The starting design is a 113-residue nanobody directed at a helix-turn-helix transcriptional regulator from Dolosigranulum pigrum. All structures and binding changes here are computed predictions, not laboratory observations.

Target sequence: MSVNKYIRCYRYLFSGNITLQTLADISHLSKYYISHSFKEEIGQSPIDYLNTQRIENAKILLESTNYSITEIARFTGFSSQSFFSQRFKEFIGQSPSHYRKQHVQSTSL

Starting binder: QVQLQESGGGLVQPGGSLRLSCAASGTGFDLSFFGWYRQAPGKERELVASINPAGNTLYAESVEGRFTISRDNVKNTLYLQMNSLKPEDTAMYYCRDFNDKSWGQGTQVTVSS

Here is the predicted structure of the unmutated complex.
């Protein structure tokens, strides 16, 4: 399996609301093979990797801008602010709003 | 490993236009979130425009309606079209790859009569 096929799968994950089944259809590979091969090379499943990247980019926007939590959620690819806030808390350990406030306080010290 | 090179800055009169470019080398351009920042003398860098892999954009209030960020995934190039330029837009402009946390070296924009 060439590296280009993995890169192509990444593009589709980031470009819209797609599922592992969608990736399988586009790449002409089974869902099992995509997930397994991706995890062997990257250390995470395709969906876990996508969510990690979305949350890391959200951290940058929370730290660097005054965009609303709703705007950040949509911009980073989450379907709603509620779902974004839940996933962010699961990954980071605190809500997006609390994270933003703590970043300002950390800078002040 | 991504390297970024800004170009297109210069001296322009108020009301004028400039188009900045950010050429990226390396892999992963089409998967990256990008931003244009600016830093005026004596001020901190501020994020003025952002674009995600799907092409959706966000802008700082101070530039909305005047600046347009775009990307060309074939040429691996990020753009900032700046219209209706004002003296307060004078700054060093930087592109940034959010996923690789890389910065470019900057290109100077000076707006004066």
């Amino acid at each position: 399996m060439s590296v280009n096929k993995y890169i192509r799968c990444y593009r589709y994950l980031f470009s819209g609301n797609i599922t592992l089944q969608t990736l399988a259809d586009i790449s002409h590979l089974s869902k099992y093979y995509i997930s397994h091969s991706f995890k062997e090379e990257i250390g995470q499943s395709p969906i876990d990797y996508l969510n990690t990247q979305r949350i890391e980019n959200a951290k940058i926007l929370l730290e660097s801008t005054n965009y609303s939590i709703t705007e950040i959620a949509r911009f980073t690819g989450f379907s709603s602010q509620s779902f974004f806030s839940q996933r962010f808390k699961e990954f980071i350990g605190q809500s997006p709003s609390h994270y933003r406030k703590q970043h300002v306080q950390s800078t002040s010290l | 490993q991504v390297q970024l090179q800004e170009s297109g800055g210069g001296l322009v009169q108020p009301g004028g236009s400039l188009r900045l470019s950010c050429a990226a080398s390396g892999t992963g351009f089409d998967l990256s979130f990008f931003g244009w920042y600016r830093q005026a003398p004596g001020k901190e860098r501020e994020l003025v425009a952002s674009i995600n892999p799907a092409g959706n954009t966000l802008y700082a209030e101070s530039v909305e309606g005047r600046f347009t960020i775009s990307r060309d995934n074939v040429k691996n190039t990020l753009y900032l079209q700046m219209n209706s330029l004002k003296p307060e837009d004078t700054a060093m402009y930087y592109c940034r790859d959010f996923n690789d946390k890389s910065w470019g070296q900057g290109t100077q924009v000076t707006v004066s009569s």

Numbering is sequential along each chain and follows no antibody scheme. The binder sits on a mostly helical surface. In CDR1, D30 forms a salt bridge with target R11, L31 rests against target Y10 and R11, and F33 lies on target N57, F75 and T76. In CDR2, S50, N52 and L58 gather around target F75, while P53 and A54 meet target F14 and S15. Framework L47 contacts target T65, and F98 in CDR3 covers target I60 and L61.

## Round 1

Is the A54E, N56Q variant predicted to bind more tightly than the starting design?

Prediction: No, binding is essentially unchanged. In CDR2, E54 only brushes target S15 and G16, where alanine rests against S15. Q56 grazes target R74 and F75, much as asparagine grazes F75. These longer polar side chains seem to find little to hold, and neither is kept.

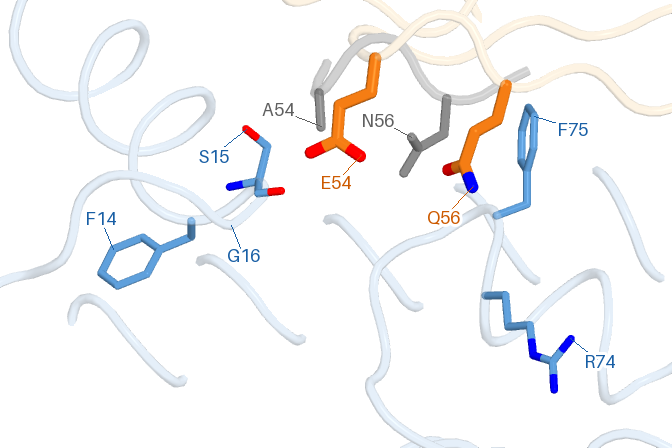
A54E and N56Q beside target F14, S15, G16, R74 and F75, with old side chains gray, new ones orange and target residues blue. Throughout, dashed lines are the polar contacts of just the one model drawn; the text follows the consensus of the predictions, so the two can differ.

## Round 2

What would you expect if G28L and F98L were applied to the binder?

Prediction: Expect much stronger binding. In CDR1, G28 has no lasting contact, whereas L28 reaches target I7 and I42. In CDR3, L98 gives up phenylalanine's packing and only skims target N57 and I60. Binder D30 also gains contact with target I7 and R8, and binder L31 with target F38. New hydrophobic packing around CDR1 is a plausible cause, though neither substitution is tested alone. Both are carried forward.

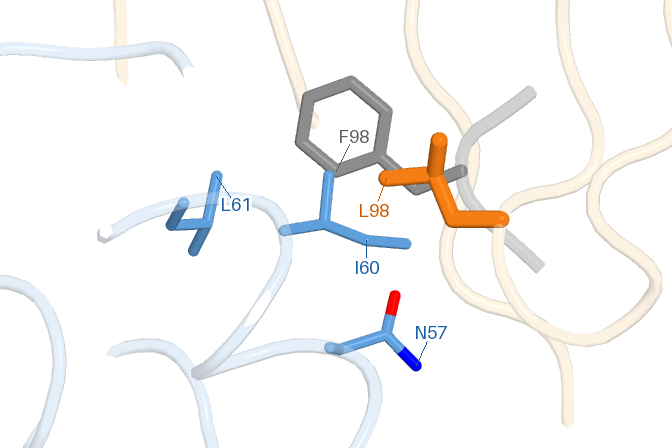
F98L beside target N57, I60 and L61.

## Round 3

Is predicted binding gained or reduced with L28R and N99D?

Prediction: Greatly reduced, and both are discarded. The variant cannot be placed reliably, so only the old contacts offer clues. Arginine brings charge to a position facing hydrophobic target I7 and I42. In CDR3, N99 hydrogen-bonds to target Y49, Q53 and N57, and aspartate lacks its amide donor. Either change could be responsible.

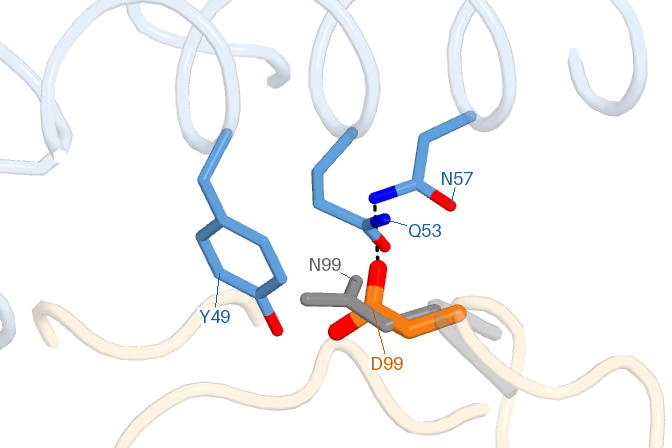
N99D beside target Y49, Q53 and N57.

## Round 4

Does the pair P53Y and L58N raise, lower or preserve predicted binding?

Prediction: It lowers binding sharply and is not kept. No dependable pose emerges. In CDR2, P53 lies against target F14, and L58 against target Y67 and F75. Tyrosine may crowd or reshape the loop, while asparagine offers those aromatic rings less nonpolar surface.

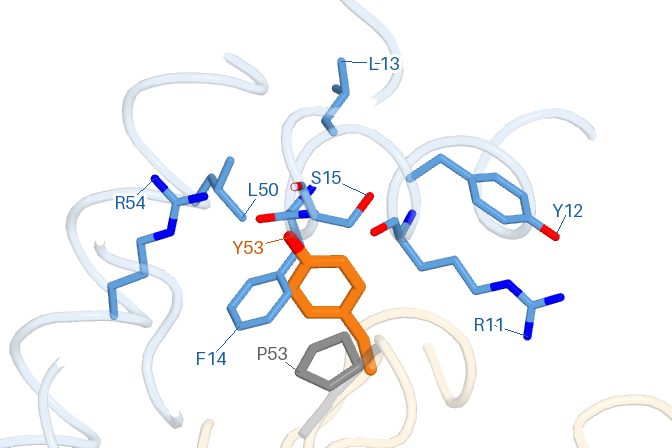
P53Y, laid onto the earlier design's pose, near target R11, F14, S15 and R54.

## Round 5

True or false: is the F33Y, Y59L variant predicted to bind less tightly than the best design so far?

Prediction: False; it binds more tightly. In CDR1, Y33 keeps the ring's contacts with target N57, F75 and T76, loses target F14, and adds a hydrogen bond to the T76 backbone. In CDR2, residue 59 bonds to target Y67 through its own backbone both before and after. The new hydroxyl may help, but the two effects cannot be separated. Both substitutions are kept.

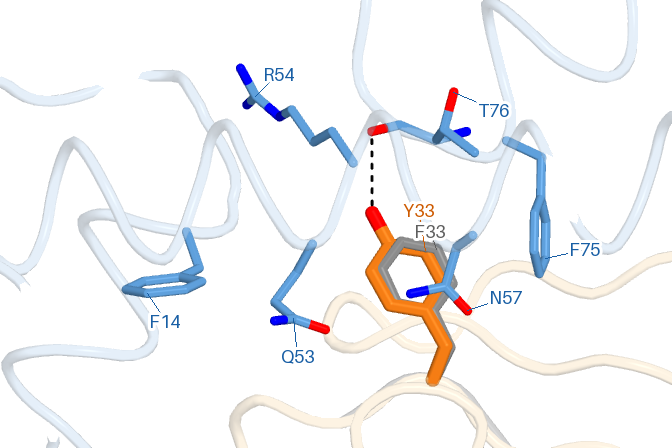
F33Y among target F14, Q53, R54, N57, F75 and T76.

## Round 6

Would Y33H be expected to bind any differently from the best design so far?

Prediction: Yes, far more weakly. The variant has no convincing placement. Histidine's smaller, more polar ring probably cannot reproduce tyrosine's fit against target N57, F75 and T76. The binder retains Y33.

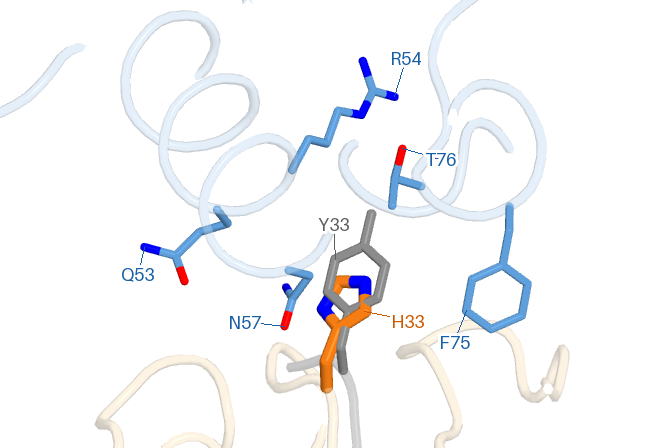
Y33H among target Q53, R54, N57, F75 and T76.

## Round 7

Do P53T and L58I make the modelled binding tighter?

Prediction: No; it is much weaker, and neither is adopted. The binder takes a different pose. Its residue 53 trades a glancing contact with target R11 for equally light ones with S15 and N17. Binder I58 touches target L61 and T65 as well as leucine's partners, Y67 and F75. Because these contacts belong to another arrangement, they need not signal a better fit.

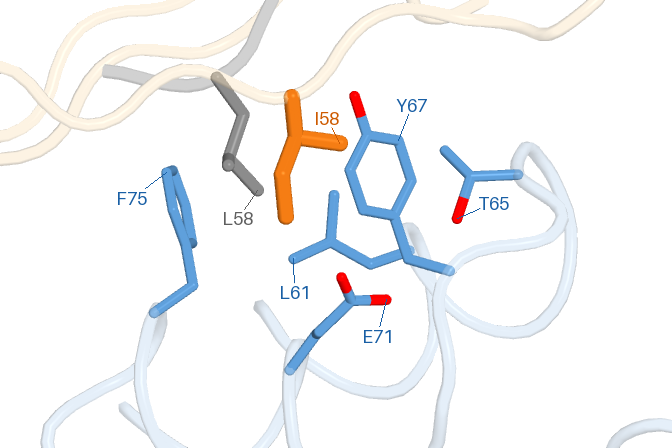
L58I beside target L61, T65, Y67, E71 and F75.

## Round 8

What would you expect from Y33I together with L59P?

Prediction: Expect far weaker binding. Binder I33 meets target N57, L61 and F75 but loses T76. Binder P59 loses the backbone hydrogen bond to target Y67, plausibly because proline has no amide hydrogen and constrains the chain. The pose shifts: binder L47 and S50 gain target Y67, while L28 leaves target I42 and L31 leaves target I7 and F38. Both substitutions are dropped.

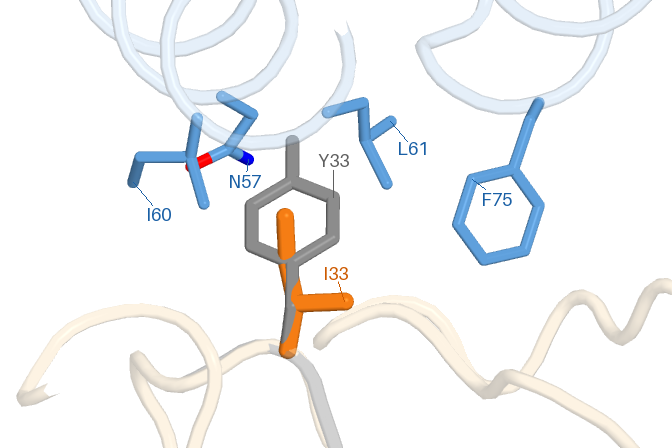
Y33I, with the old binder laid onto the new pose, near target N57, I60, L61 and F75.

## Round 9

Is computed binding gained or reduced with L31M and L58Q?

Prediction: Reduced by a wide margin, so both leucines stay. The variant's pose is uncertain. Binder L31 nestles among target I7, Y10, R11, F14, F38 and Y49, where flexible methionine may fit less well. Glutamine at 58 would put a polar group by target Y67 and F75. Either could account for the loss.

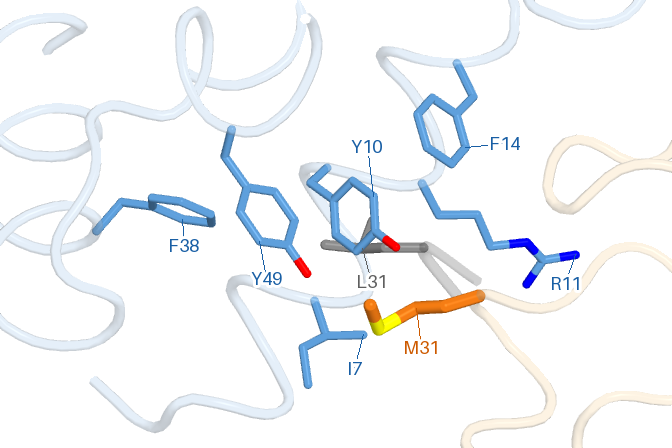
L31M among target I7, Y10, R11, F14, F38 and Y49.

## Round 10

Do L28I and A54G raise, lower or preserve predicted binding?

Prediction: They lower it and are set aside. Binder L28 here contacts target V3 and I42, while I28 keeps only I42. Binder G54 grazes target R11, where alanine has no steady partner. Isoleucine's earlier branching may shorten its reach, or glycine may loosen CDR2.

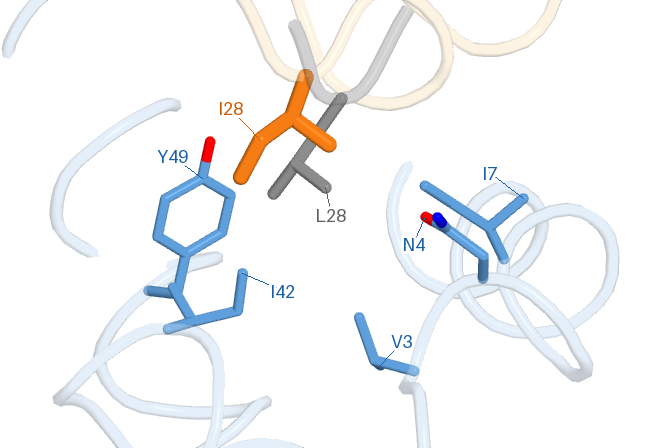
L28I near target V3, N4, I7, I42 and Y49.

## Round 11

True or false: is the N56V variant expected to bind less tightly than the best design so far?

Prediction: False; binding is roughly equal. Valine settles against target F75, which asparagine only brushes, and binder L28 regains target I7. The added contact brings no clear benefit, suggesting that position 56 is peripheral. N56 stays.

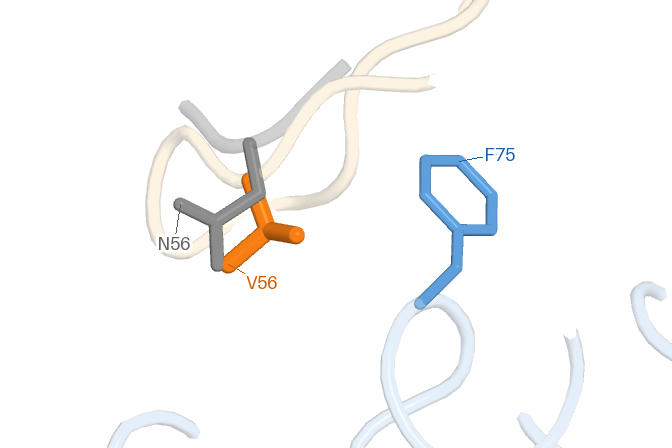
N56V beside target F75.

## Round 12

Would Y33D change how the binder is predicted to hold the target?

Prediction: Yes, it binds much more weakly, and the substitution is rejected. No trustworthy pose results. Aspartate removes the ring lying on target N57, F75 and T76, and its charge is probably costly to bury there.

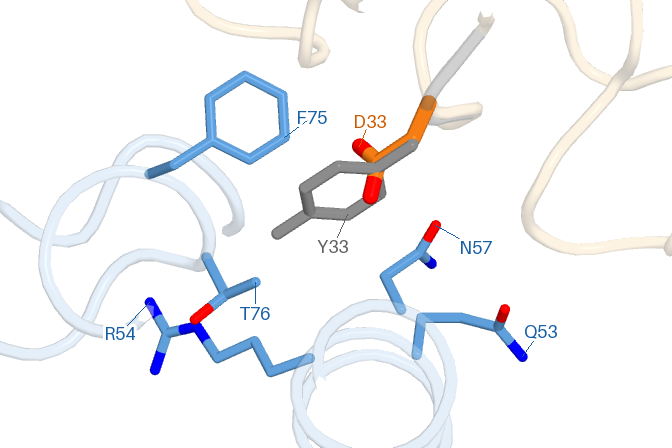
Y33D, laid onto the earlier design's pose, among target Q53, R54, N57, F75 and T76.

## Round 13

Is the A54S variant predicted to bind more tightly than the best design so far?

Prediction: Yes, it binds more tightly and is carried forward. Serine lightly touches target S15, whereas alanine has no lasting contact. Binder L28 gains target I7, but L31 loses target F38 and Y33 loses its hydrogen bond to target T76. A small polar group may suit this edge of CDR2, though the contacts do not clearly explain the gain.

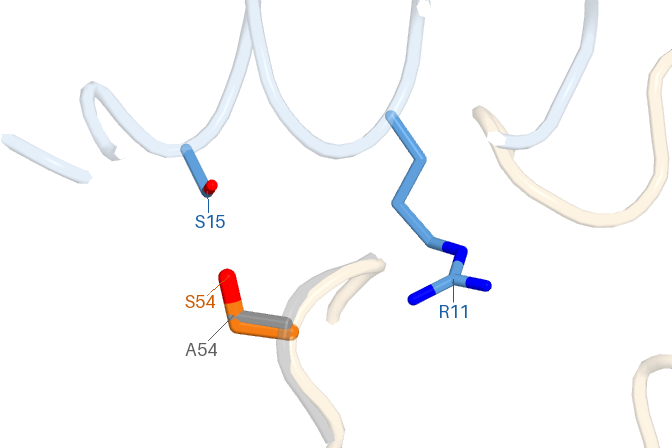
A54S near target R11 and S15.

## Round 14

What would you expect if the binder received Y33F and L59T?

Prediction: Expect weaker binding. Either ring at 33 contacts target N57, F75 and T76, and residue 59 keeps its backbone bond to target Y67. Binder L28 even gains target V3, and L31 target F38. The contacts leave this loss unexplained, and Y33 and L59 remain.

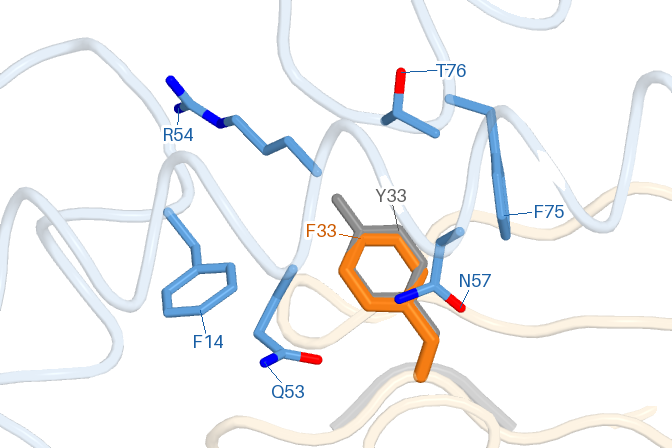
Y33F among target F14, Q53, R54, N57, F75 and T76.

## Round 15

Is modelled binding gained or reduced with L59Y and L98V?

Prediction: Heavily reduced, and neither is kept. The variant finds no reliable position. Tyrosine at 59 supports the backbone bond to target Y67 in earlier designs, and binder L98 only skims target N57 and I60, so the old contacts hardly explain so large a drop. Valine might alter the shape of CDR3, but its effect is not isolated.

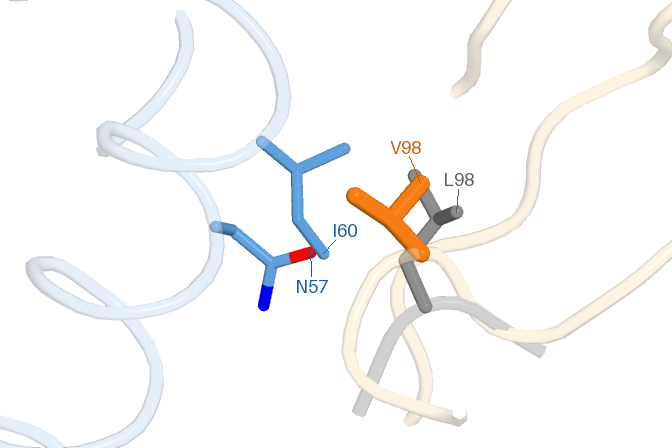
L98V, laid onto the earlier design's pose, beside target N57 and I60.

## Round 16

Does D30L raise, lower or preserve predicted binding?

Prediction: It lowers binding greatly, so D30 stays. This CDR1 aspartate rests against target I7 and forms a salt bridge with target R11. With leucine, no clear pose emerges, probably because nonpolar contact cannot replace the charge pairing.

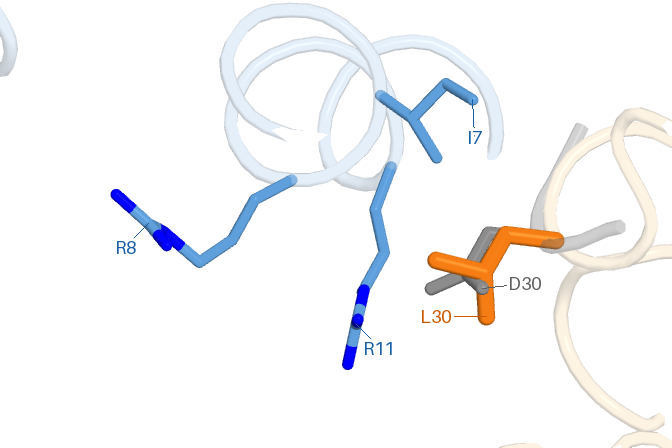
D30L beside target I7, R8 and R11.

## What the predictions favor

The best design overall comes from round 13. It carries G28L, F33Y, A54S, Y59L and F98L, has a confidently modelled interface, and is predicted to bind far better than the start.

Final binder: QVQLQESGGGLVQPGGSLRLSCAASGTLFDLSYFGWYRQAPGKERELVASINPSGNTLLAESVEGRFTISRDNVKNTLYLQMNSLKPEDTAMYYCRDLNDKSWGQGTQVTVSS

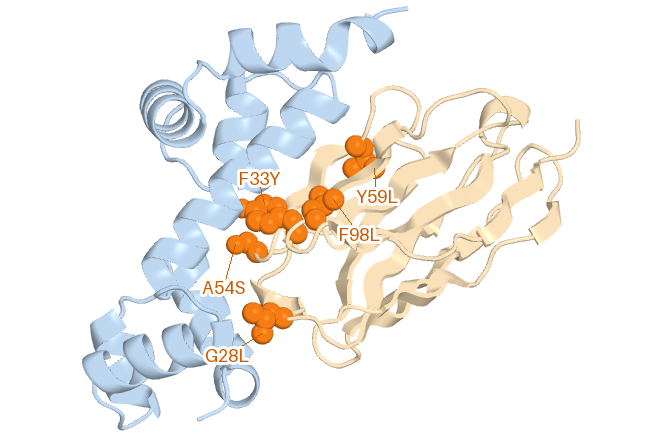
The final complex, with the target pale blue, the binder pale orange and side chains that differ from the start as orange spheres.

In CDR1, the predictions favor leucine at 28 against target I7 and I42, an acidic residue at 30 paired with target R11, and leucine at 31 among target Y10, F14 and Y49. Position 33 calls for a large aromatic ring against target N57, F75 and T76, doing best as tyrosine alongside L59. Single substitutions support the need for D30 and the ring, while the evidence for the leucines comes from paired changes.

In CDR2, they favor keeping P53, a small serine at 54, and L58 against target Y67 and F75, whereas position 56 is tolerant. Binder N52 bonds to the backbone of target F75, and the backbones of L59 and framework A60 bond to target Y67. In CDR3, the favored design has leucine at 98, an amide at 99 bonded to target Y49, Q53 and N57, and K101 paired with target E56.

The predictions argue against removing the charge at binder position 30 or putting smaller side chains at 33. With less certainty about individual blame, they also disfavor charge at 28 or 99, polar side chains at 58, proline at 59 and valine at 98.